Researcher: The target is a bacterial ribonuclease inhibitor, and the sequence may be only one domain of it. The binder is a minibinder of 93 residues.
Target sequence: MSDKPVIEIDGARFRTLNGFYDEIERALLGPGVRWGRNLDAFNDVLRGGFGITPAGGFVIRWRRSARSRERLGVGRGGQQLFDTLVEIIRVHGPGGEEAEDGVDLELL
Starting binder sequence: MLPEGITAEMLRRVLRKLEELEDASPEEIVEFLRSNEEVREFIERVASDPNGPGVRLVLQLLQEPGYKPDEDTARYMLRLLIRKARRLLEEAQ

Predicted starting complex, target first:
């Protein structure tokens, strides 16, 4: 029995951080939502209740995530951007500082 | 459940220092995080007792003097540290 809505994002649909933000808009926020399109704003969205984002937790199912790791590459300063995004998501799930937000991550 | 070497008083001081940077430029944030001894100690203690994601970005800042995070990353680092300090302070009370 799954009590959490599932939000799918797909590594084949984008190649860049800006493309990732487009995917988040499509999958999580819904049309017409204005948001900051930066890491801090992405962190805020994961708290839920923004646009069509479910309140009370959800699952991010990231299909073809290995492709995202390849495509997003290494950001300024040498950090893998994919790892940064995953780290942000995990703040809001098991073991994270804001685990009460109830965000689960599935990397497929 | 405070990490070794962290007290509520240290957390209050660290939190106040970090909150003063919320309107600072990215360059000022990075310079402060690298130069303030007490904040550096906080980061290192938190990282030595890992209890969640996000810490690796901040450790990179301290371990790699040539690392130059962009504005987006610098602001995220600051807000992450503020949230971490607030969380730990709540647990200490």
């Amino acid at each position: 029995m799954s009590d959490k809505p599932v939000i799918e994002i797909d590594g084949a649909r984008f190649r860049t951080l800006n493309g990732f933000y487009d995917e988040i808009e499509r999958a999580l926020l819904g049309p017409g939502v204005r948001w900051g399109r930066n890491l801090d704003a992405f962190n805020d969205v994961l708290r839920g209740g923004f646009g069509i984002t479910p309140a009370g937790g959800f699952v991010i199912r990231w299909r073809r995530s290995a492709r995202s790791r390849e495509r997003l590459g290494v950001g300024r300063g040498g950090q893998q951007l994919f790892d940064t995004l995953v780290e942000i998501i995990r703040v809001h799930g098991p073991g994270g500082e804001e685990a009460e937000d109830g965000v689960d991550l599935e990397l497929l | 459940m405070l990490p070794e070497g962290i007290t509520a008083e240290m957390l209050r001081r660290v939190l106040r220092k970090l909150e003063e940077l919320e309107d600072a430029s990215p360059e000022e944030i990075v310079e402060f995080l690298r130069s303030n001894e007490e904040v550096r100690e906080f980061i290192e203690r938190v990282a030595s007792d890992p209890n969640g994601p996000g810490v690796r970005l901040v450790l990179q800042l301290l371990q790699e003097p040539g690392y130059k995070p962009d504005e987006d990353t610098a602001r995220y680092m600051l807000r992450l540290l503020i949230r971490k300090a607030r969380r730990l302070l709540e647990e200490a009370q």

Modeller: Every structure and every change in binding discussed here is a computational model's prediction; none of it has been observed in an experiment.

Researcher: Gly52 of the binder sits in a loop. Would G52D help or hurt the interaction with the target?

Modeller: Hurt, by the prediction, so the starting sequence remains the best design so far. Neither the glycine nor the aspartate has a dependable placement against the target, so there are no contacts to explain the drop. One inference is that a charged side chain suits this loop less well than no side chain at all.

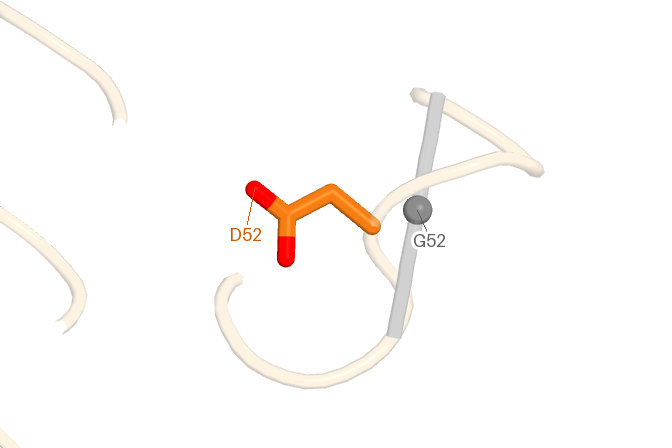
Close-up of G52D, old side chain gray and new one orange, with no target residue (these would be blue) close enough to be drawn. Each close-up shows one of several predicted models, with close polar atoms joined by dashes; some don't hold up in repeat predictions, and the text doesn't count them.

Researcher: Next is Leu57, on the binder's fourth helix. Kindly let me know what you would expect L57I to do to the strength of binding, if anything.

Modeller: Probably weaken it, so leucine stays. The model doesn't settle on a docked position before or after the swap. Isoleucine is just as greasy and the same size, but branches closer to the backbone, so shape may matter here.

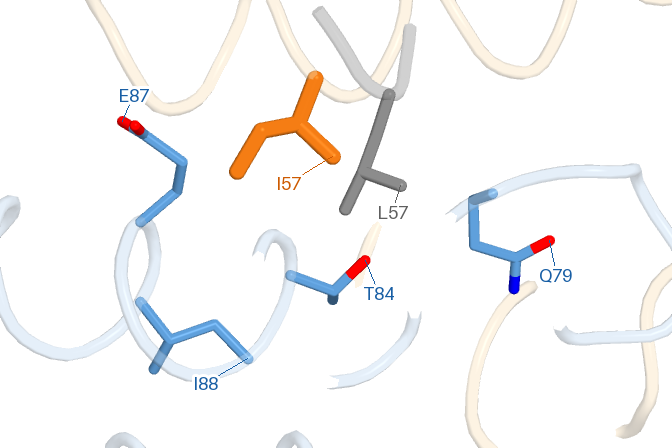
Close-up of L57I with target residues Gln79, Thr84, Glu87 and Ile88.

Researcher: If the binder carried N51T, in the loop just before that helix, would its binding to the target get stronger?

Modeller: No, binding is predicted to stay about the same, and the swap is not kept. Asparagine and threonine are both small, polar and uncharged, which may be why little changes. The contacts can't confirm that, since neither version docks reliably in the model.

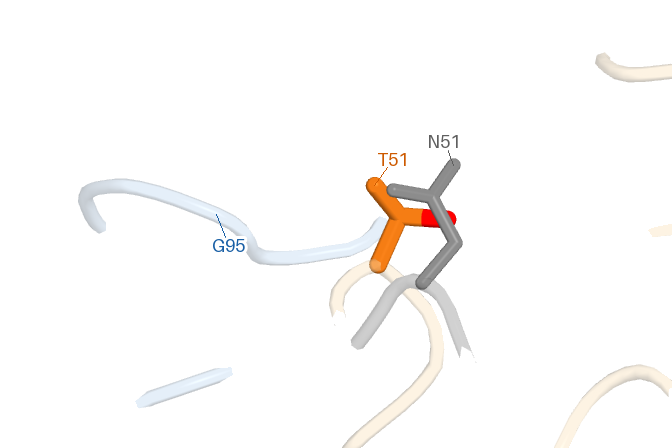
Close-up of N51T with target residue Gly95.

Researcher: Back to position 57, with a polar side chain this time. Is L57N an upgrade?

Modeller: No, a downgrade, as modelled, and Leu57 stays. Asparagine gives up leucine's greasy surface for a polar amide, a plausible reason for the loss. Again, there is no trustworthy pose to check it against.

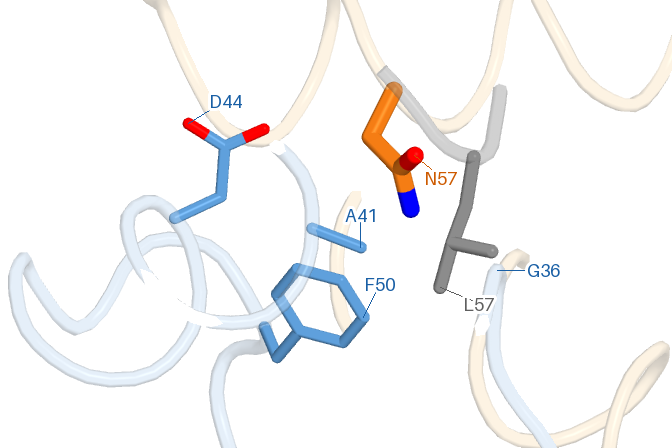
Close-up of L57N with target residues Gly36, Ala41, Asp44 and Phe50.

Researcher: Now a double mutant: L57I again, plus Q60Y one helical turn further along. Would L57I with Q60Y help or hurt the interaction with the target?

Modeller: Hurt, according to the model, so neither swap is carried forward. L57I is already predicted to weaken binding alone, and adding Tyr60 doesn't bring the mutant up to the best design so far. What the tyrosine does by itself can't be told from this pair, and the interface is too uncertain to show it.

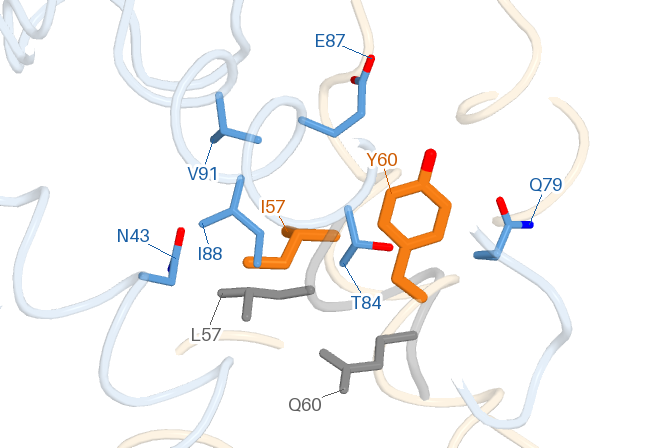
Close-up of L57I and Q60Y with target residues Asn43, Gln79, Thr84, Glu87, Ile88 and Val91.

Researcher: Another pair: G52F in the loop, and R87H on the fifth helix. Kindly let me know what you would expect G52F with R87H to do to the strength of binding, if anything.

Modeller: Probably weaken it, so both original residues stay. One swap puts a large aromatic ring where there was no side chain; the other trades a full positive charge for a ring that is mostly neutral. Either could be to blame, and with no firm contacts on either side, the model doesn't say which.

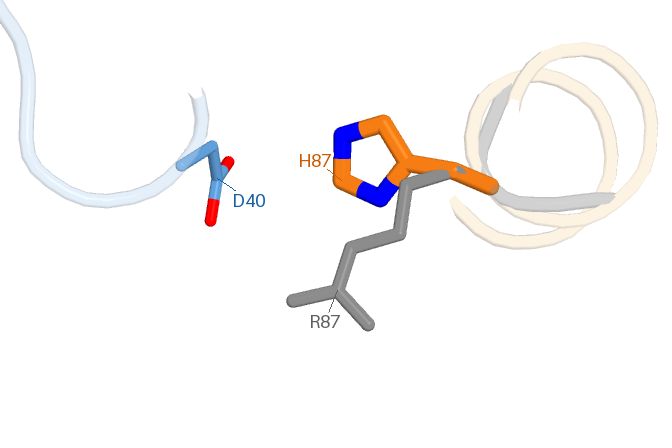
Close-up of R87H, from the mutant that also carries G52F, with target residue Asp40.

Researcher: Then take position 87 alone and reverse its charge. If the binder carried R87E, would its binding to the target get stronger?

Modeller: No, it would weaken instead, by the prediction, and Arg87 is retained. The target's surface has many acidic residues, so a negative charge here probably meets repulsion where arginine could find attraction. That rests on charge alone, because the docking is still unsettled.

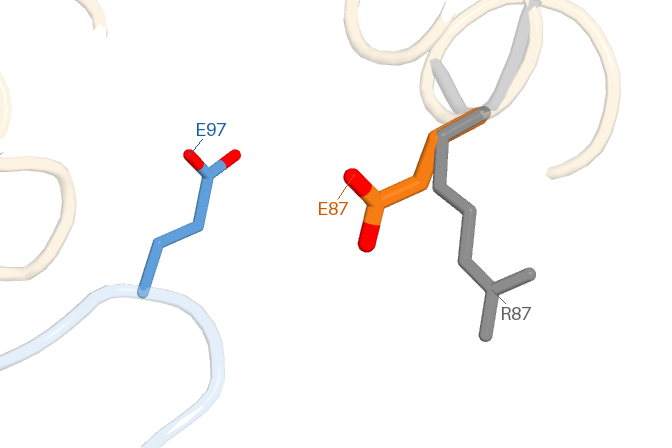
Close-up of R87E with target residue Glu97.

Researcher: Arg83 is one turn earlier on the same helix. Is R83T an upgrade?

Modeller: No, more of a sidegrade: predicted binding is about the same, and Arg83 stays. The swap removes a long, charged side chain and leaves a short, polar one. With no settled interface in either version, there is nothing to show why that costs so little.

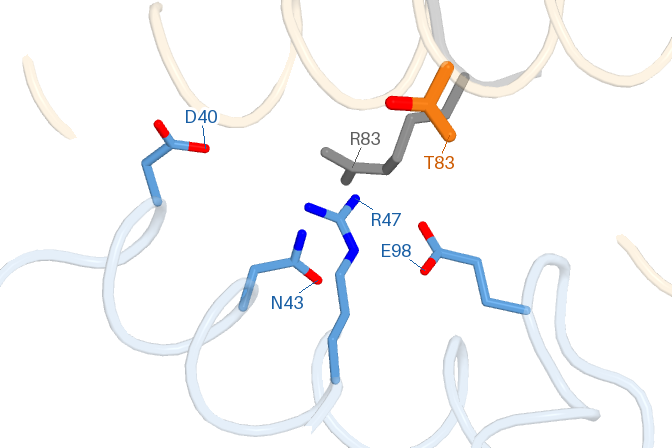
Close-up of R83T with target residues Asp40, Asn43, Arg47 and Glu98.

Researcher: Position 57 once more, with a smaller greasy residue. Would L57V help or hurt the interaction with the target?

Modeller: Hurt, in the model's estimate, so leucine holds its place. Valine is shorter than leucine and may fill less space. Isoleucine, asparagine and valine are all predicted to be worse here, so being greasy doesn't seem to be enough. There is still no reliable pose behind this.

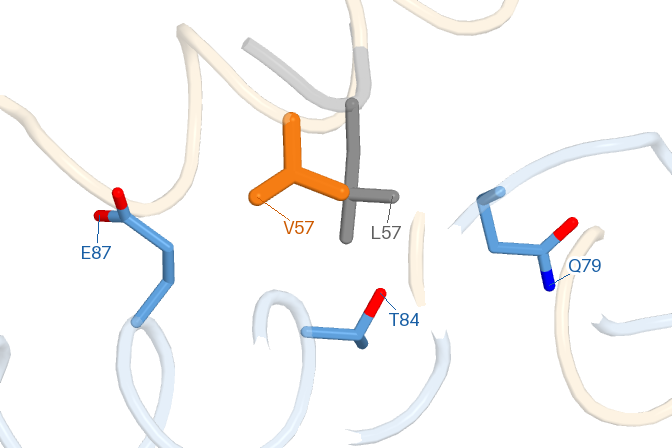
Close-up of L57V with target residues Gln79, Thr84 and Glu87.

Researcher: Tyr67 is in the loop between the fourth and fifth helices. Kindly let me know what you would expect Y67F to do to the strength of binding, if anything.

Modeller: Probably strengthen it. The mutant becomes the best design so far, and Phe67 is carried forward. The model now commits to a docked arrangement, with Phe67 resting against the target's Gly77. The swap removes only a hydroxyl, so the ring may sit more easily there without a polar group to satisfy.

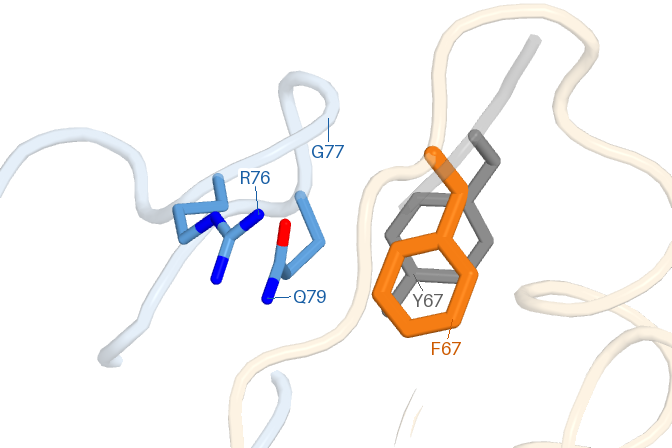
Close-up of Y67F with target residues Arg76, Gly77 and Gln79.

Researcher: Now two lysines on top of Phe67. If the binder carried L57K and R83K, would its binding to the target get stronger?

Modeller: No, it would weaken instead, and by a large margin in the prediction; both swaps are dropped. In the best design so far, Leu57 lies against the target's Thr84 and Glu87, while Arg83 forms salt bridges with Asp40 and Glu98, despite having the target's Arg47 nearby. In the mutant, the confident docking is gone. Lys57 replaces a greasy contact with a charge, whereas Lys83 at least keeps its charge, but the two aren't separated, so the blame stays shared.

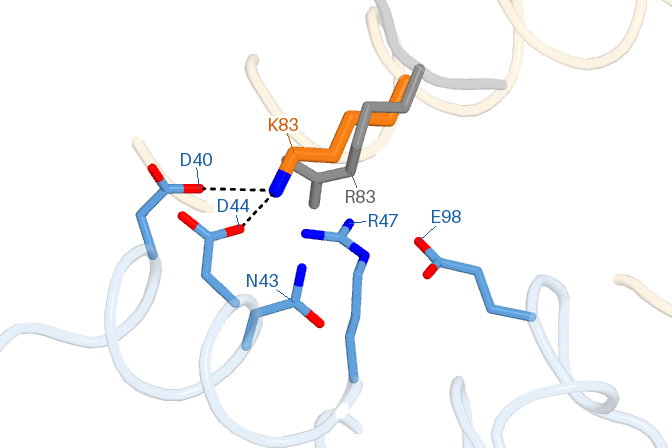
Close-up of R83K, from the mutant that also carries L57K, with target residues Asp40, Asn43, Asp44, Arg47 and Glu98.

Researcher: Asn51 again. Is N51S an upgrade?

Modeller: No, more of a sidegrade, with predicted binding about the same, so asparagine stays. Asn51 rests against the target's Gly95; Ser51 makes only light contact with Gly95, Gly96 and Glu97. Threonine made little difference here either, so this position seems tolerant of small polar residues.

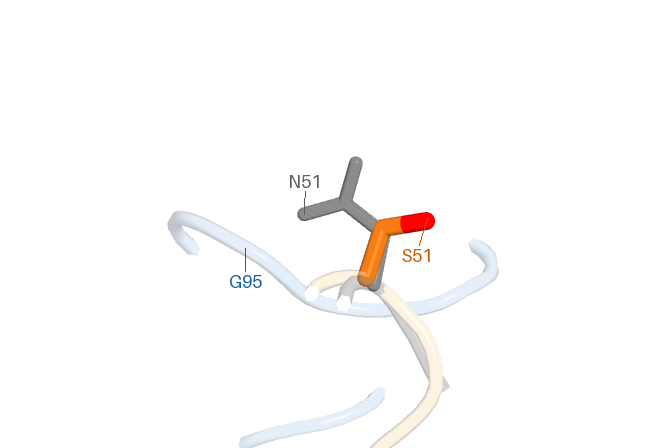
Close-up of N51S with target residue Gly95.

Researcher: Arg79 is on the fifth helix. Would R79H help or hurt the interaction with the target?

Modeller: Help, and the predicted gain is large. His79 is carried forward in the new best design so far. Arg79 lies against the target's Asp40 and forms a salt bridge with it; His79 keeps the packing and makes a hydrogen bond to Asp40 instead. Arg83 loses its own salt bridge with Asp40. On paper that is no richer a set of contacts, so they don't explain the size of the gain. Perhaps the smaller ring simply fits better.

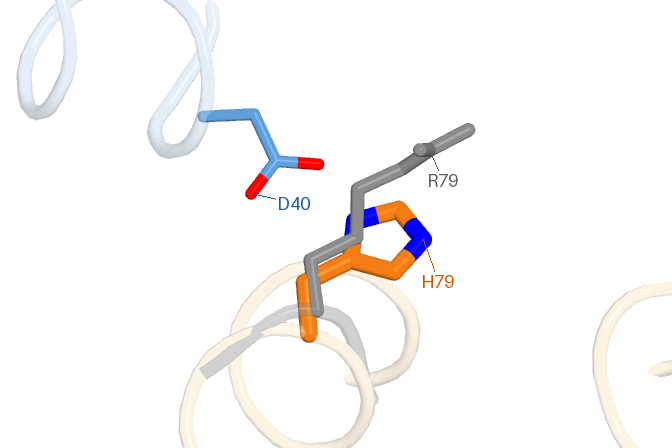
Close-up of R79H with target residue Asp40.

Researcher: Now two swaps on the fourth helix. Kindly let me know what you would expect P53R with L57F to do to the strength of binding, if anything.

Modeller: Probably strengthen it, again by a lot. Both swaps join Phe67 and His79 in the best design so far. Pro53 packs against the target's Arg90, Gly96 and Glu97. Arg53 still packs on Arg90, although the two like charges are close, and it adds a salt bridge with Glu87 and a backbone-to-backbone hydrogen bond with Gly95. Phe57 covers the same Thr84 and Glu87 as Leu57 did. Nearby, Phe67 moves from Gly77 to Gln79, and Leu61 loses its contact with Gln79. The new salt bridge and the larger greasy ring are both plausible contributors, but the pair can't be split.

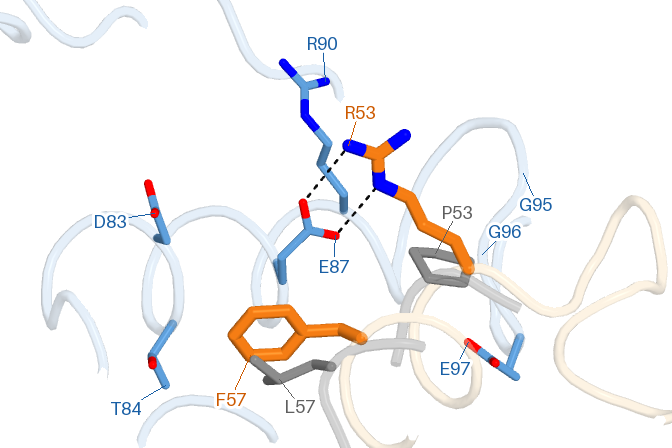
Close-up of P53R and L57F with target residues Asp83, Thr84, Glu87, Arg90, Gly95, Gly96 and Glu97.

Researcher: Next, one swap in the loop and one at position 79. If the binder carried K68Q and H79Y, would its binding to the target get stronger?

Modeller: No, it would weaken instead, the model predicts, so Lys68 and His79 stay. Gln68 keeps the backbone-to-backbone hydrogen bond that Lys68 makes with the target's Gly77. Tyr79 still packs on Asp40 but loses the hydrogen bond to it, bonding to Asp44 and Arg47 instead, and Arg83 now packs on Arg47. Losing the Asp40 bond may matter, though the loss of lysine's charge could contribute as well.

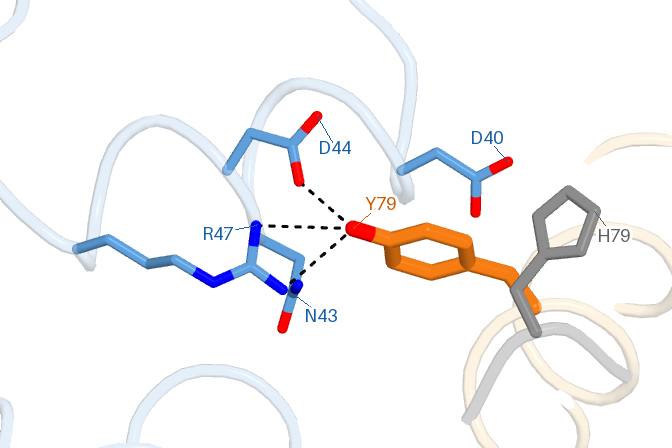
Close-up of H79Y, from the mutant that also carries K68Q, with target residues Asp40, Asn43, Asp44 and Arg47.

Researcher: Another pair, one swap on each of the two helices. Is G54H with R87Y an upgrade?

Modeller: No, a downgrade, and a large one by prediction; neither swap is kept. Gly54's backbone hydrogen-bonds to the target's Glu97. His54 packs on Val91 and Glu97 and hydrogen-bonds to Glu97, but backbone hydrogen bonds nearby disappear: Arg53's with Gly95 and Val55's to Glu97. Arg87 forms a salt bridge with Glu100, while Tyr87 finds no lasting partner. Arg83 regains its salt bridge with Asp40, and Phe67 returns from Gln79 to Gly77. The lost charge pairing is a likely part of the cost, but the crowding at position 54 may be too.

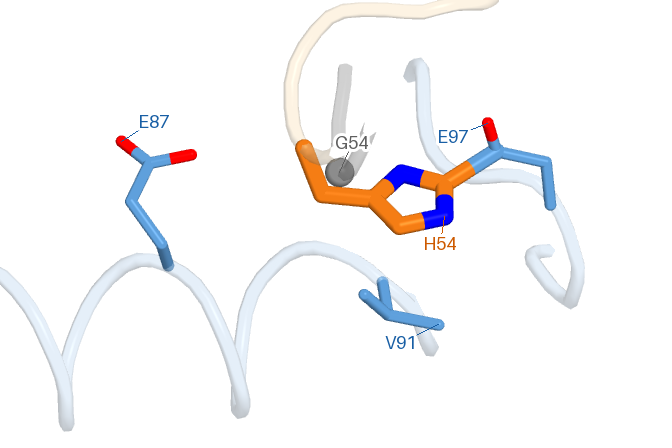
Close-up of G54H, from the mutant that also carries R87Y, with target residues Glu87, Val91 and Glu97.

Researcher: Last, Asp72, near the start of the fifth helix. Would D72F help or hurt the interaction with the target?

Modeller: Hurt, as predicted, so aspartate stays. Asp72 packs on the target's Asn38 and Leu39, and its side chain hydrogen-bonds to the backbone of Leu39. Phe72 instead lies among greasy residues, Leu17, Leu81, Leu85 and Ile88, along with Thr84, and the whole binder shifts. Several loop contacts are rearranged, Phe67 leaves Gln79, and Thr73 loses its hydrogen bond to Gln79. More greasy contact evidently doesn't make up for what the shift costs.

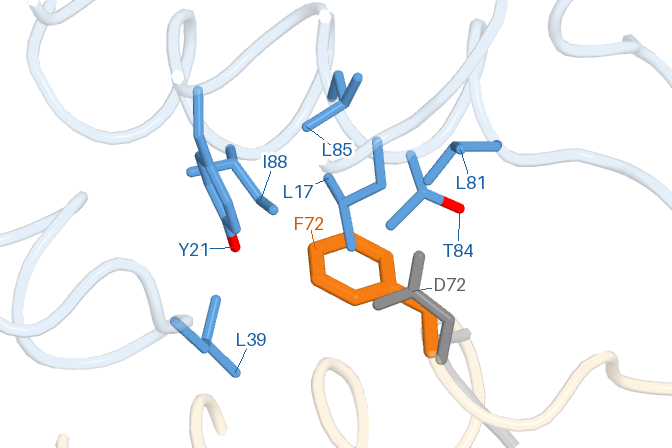
Close-up of D72F with target residues Leu17, Tyr21, Leu39, Leu81, Thr84, Leu85 and Ile88.

Researcher: So which design finishes as the best?

Modeller: The one carrying P53R, L57F, Y67F and R79H, predicted to bind far better than the start, with a confidently modelled interface.
Final binder sequence: MLPEGITAEMLRRVLRKLEELEDASPEEIVEFLRSNEEVREFIERVASDPNGRGVRFVLQLLQEPGFKPDEDTARYMLHLLIRKARRLLEEAQ

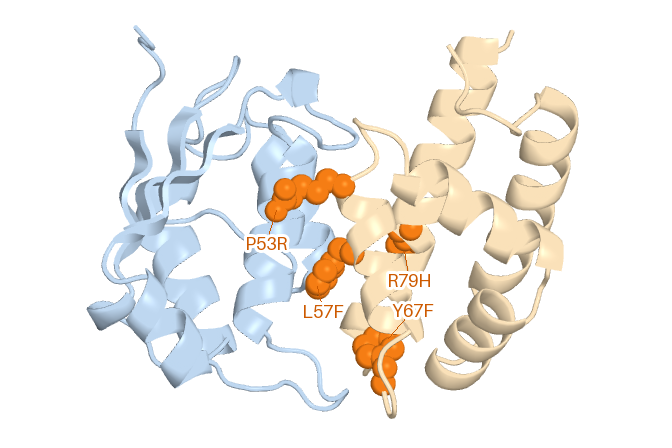
The whole final complex, target pale blue and binder pale orange, with the side chains that differ from the start as orange spheres.

Researcher: What does this target want from a binder?

Modeller: The predictions favor two helices and the loop between them, matched to a surface rich in acidic residues.

On the fourth helix, position 57 favors a large greasy side chain against Thr84 and Glu87. Leucine beats isoleucine, valine and asparagine, and phenylalanine looks better still, though it arrived together with Arg53. Arginine at 53 can pair with Glu87, with the same shared credit. Glycine at 54 is the safer choice, since its backbone bonds to Glu97, but histidine was only tried alongside another swap.

In the loop, phenylalanine is favored over tyrosine at 67, next to Gly77 and Gln79.

On the fifth helix, Asp72 should stay to hold the backbone of Leu39. Position 79 favors histidine over arginine beside Asp40, and probably over tyrosine. Position 87 favors arginine, facing Glu100; glutamate is predicted to be worse, and histidine and tyrosine each appear in a weaker pair. Arg83 pairs with Glu98, but its value is less certain, since threonine cost little before the docking had settled.

What to avoid is acidic charge at 87 or in the loop at 52, polar side chains at 57, and greasy bulk at 72 that shifts the whole binder. Position 51 appears forgiving, so effort is better spent elsewhere.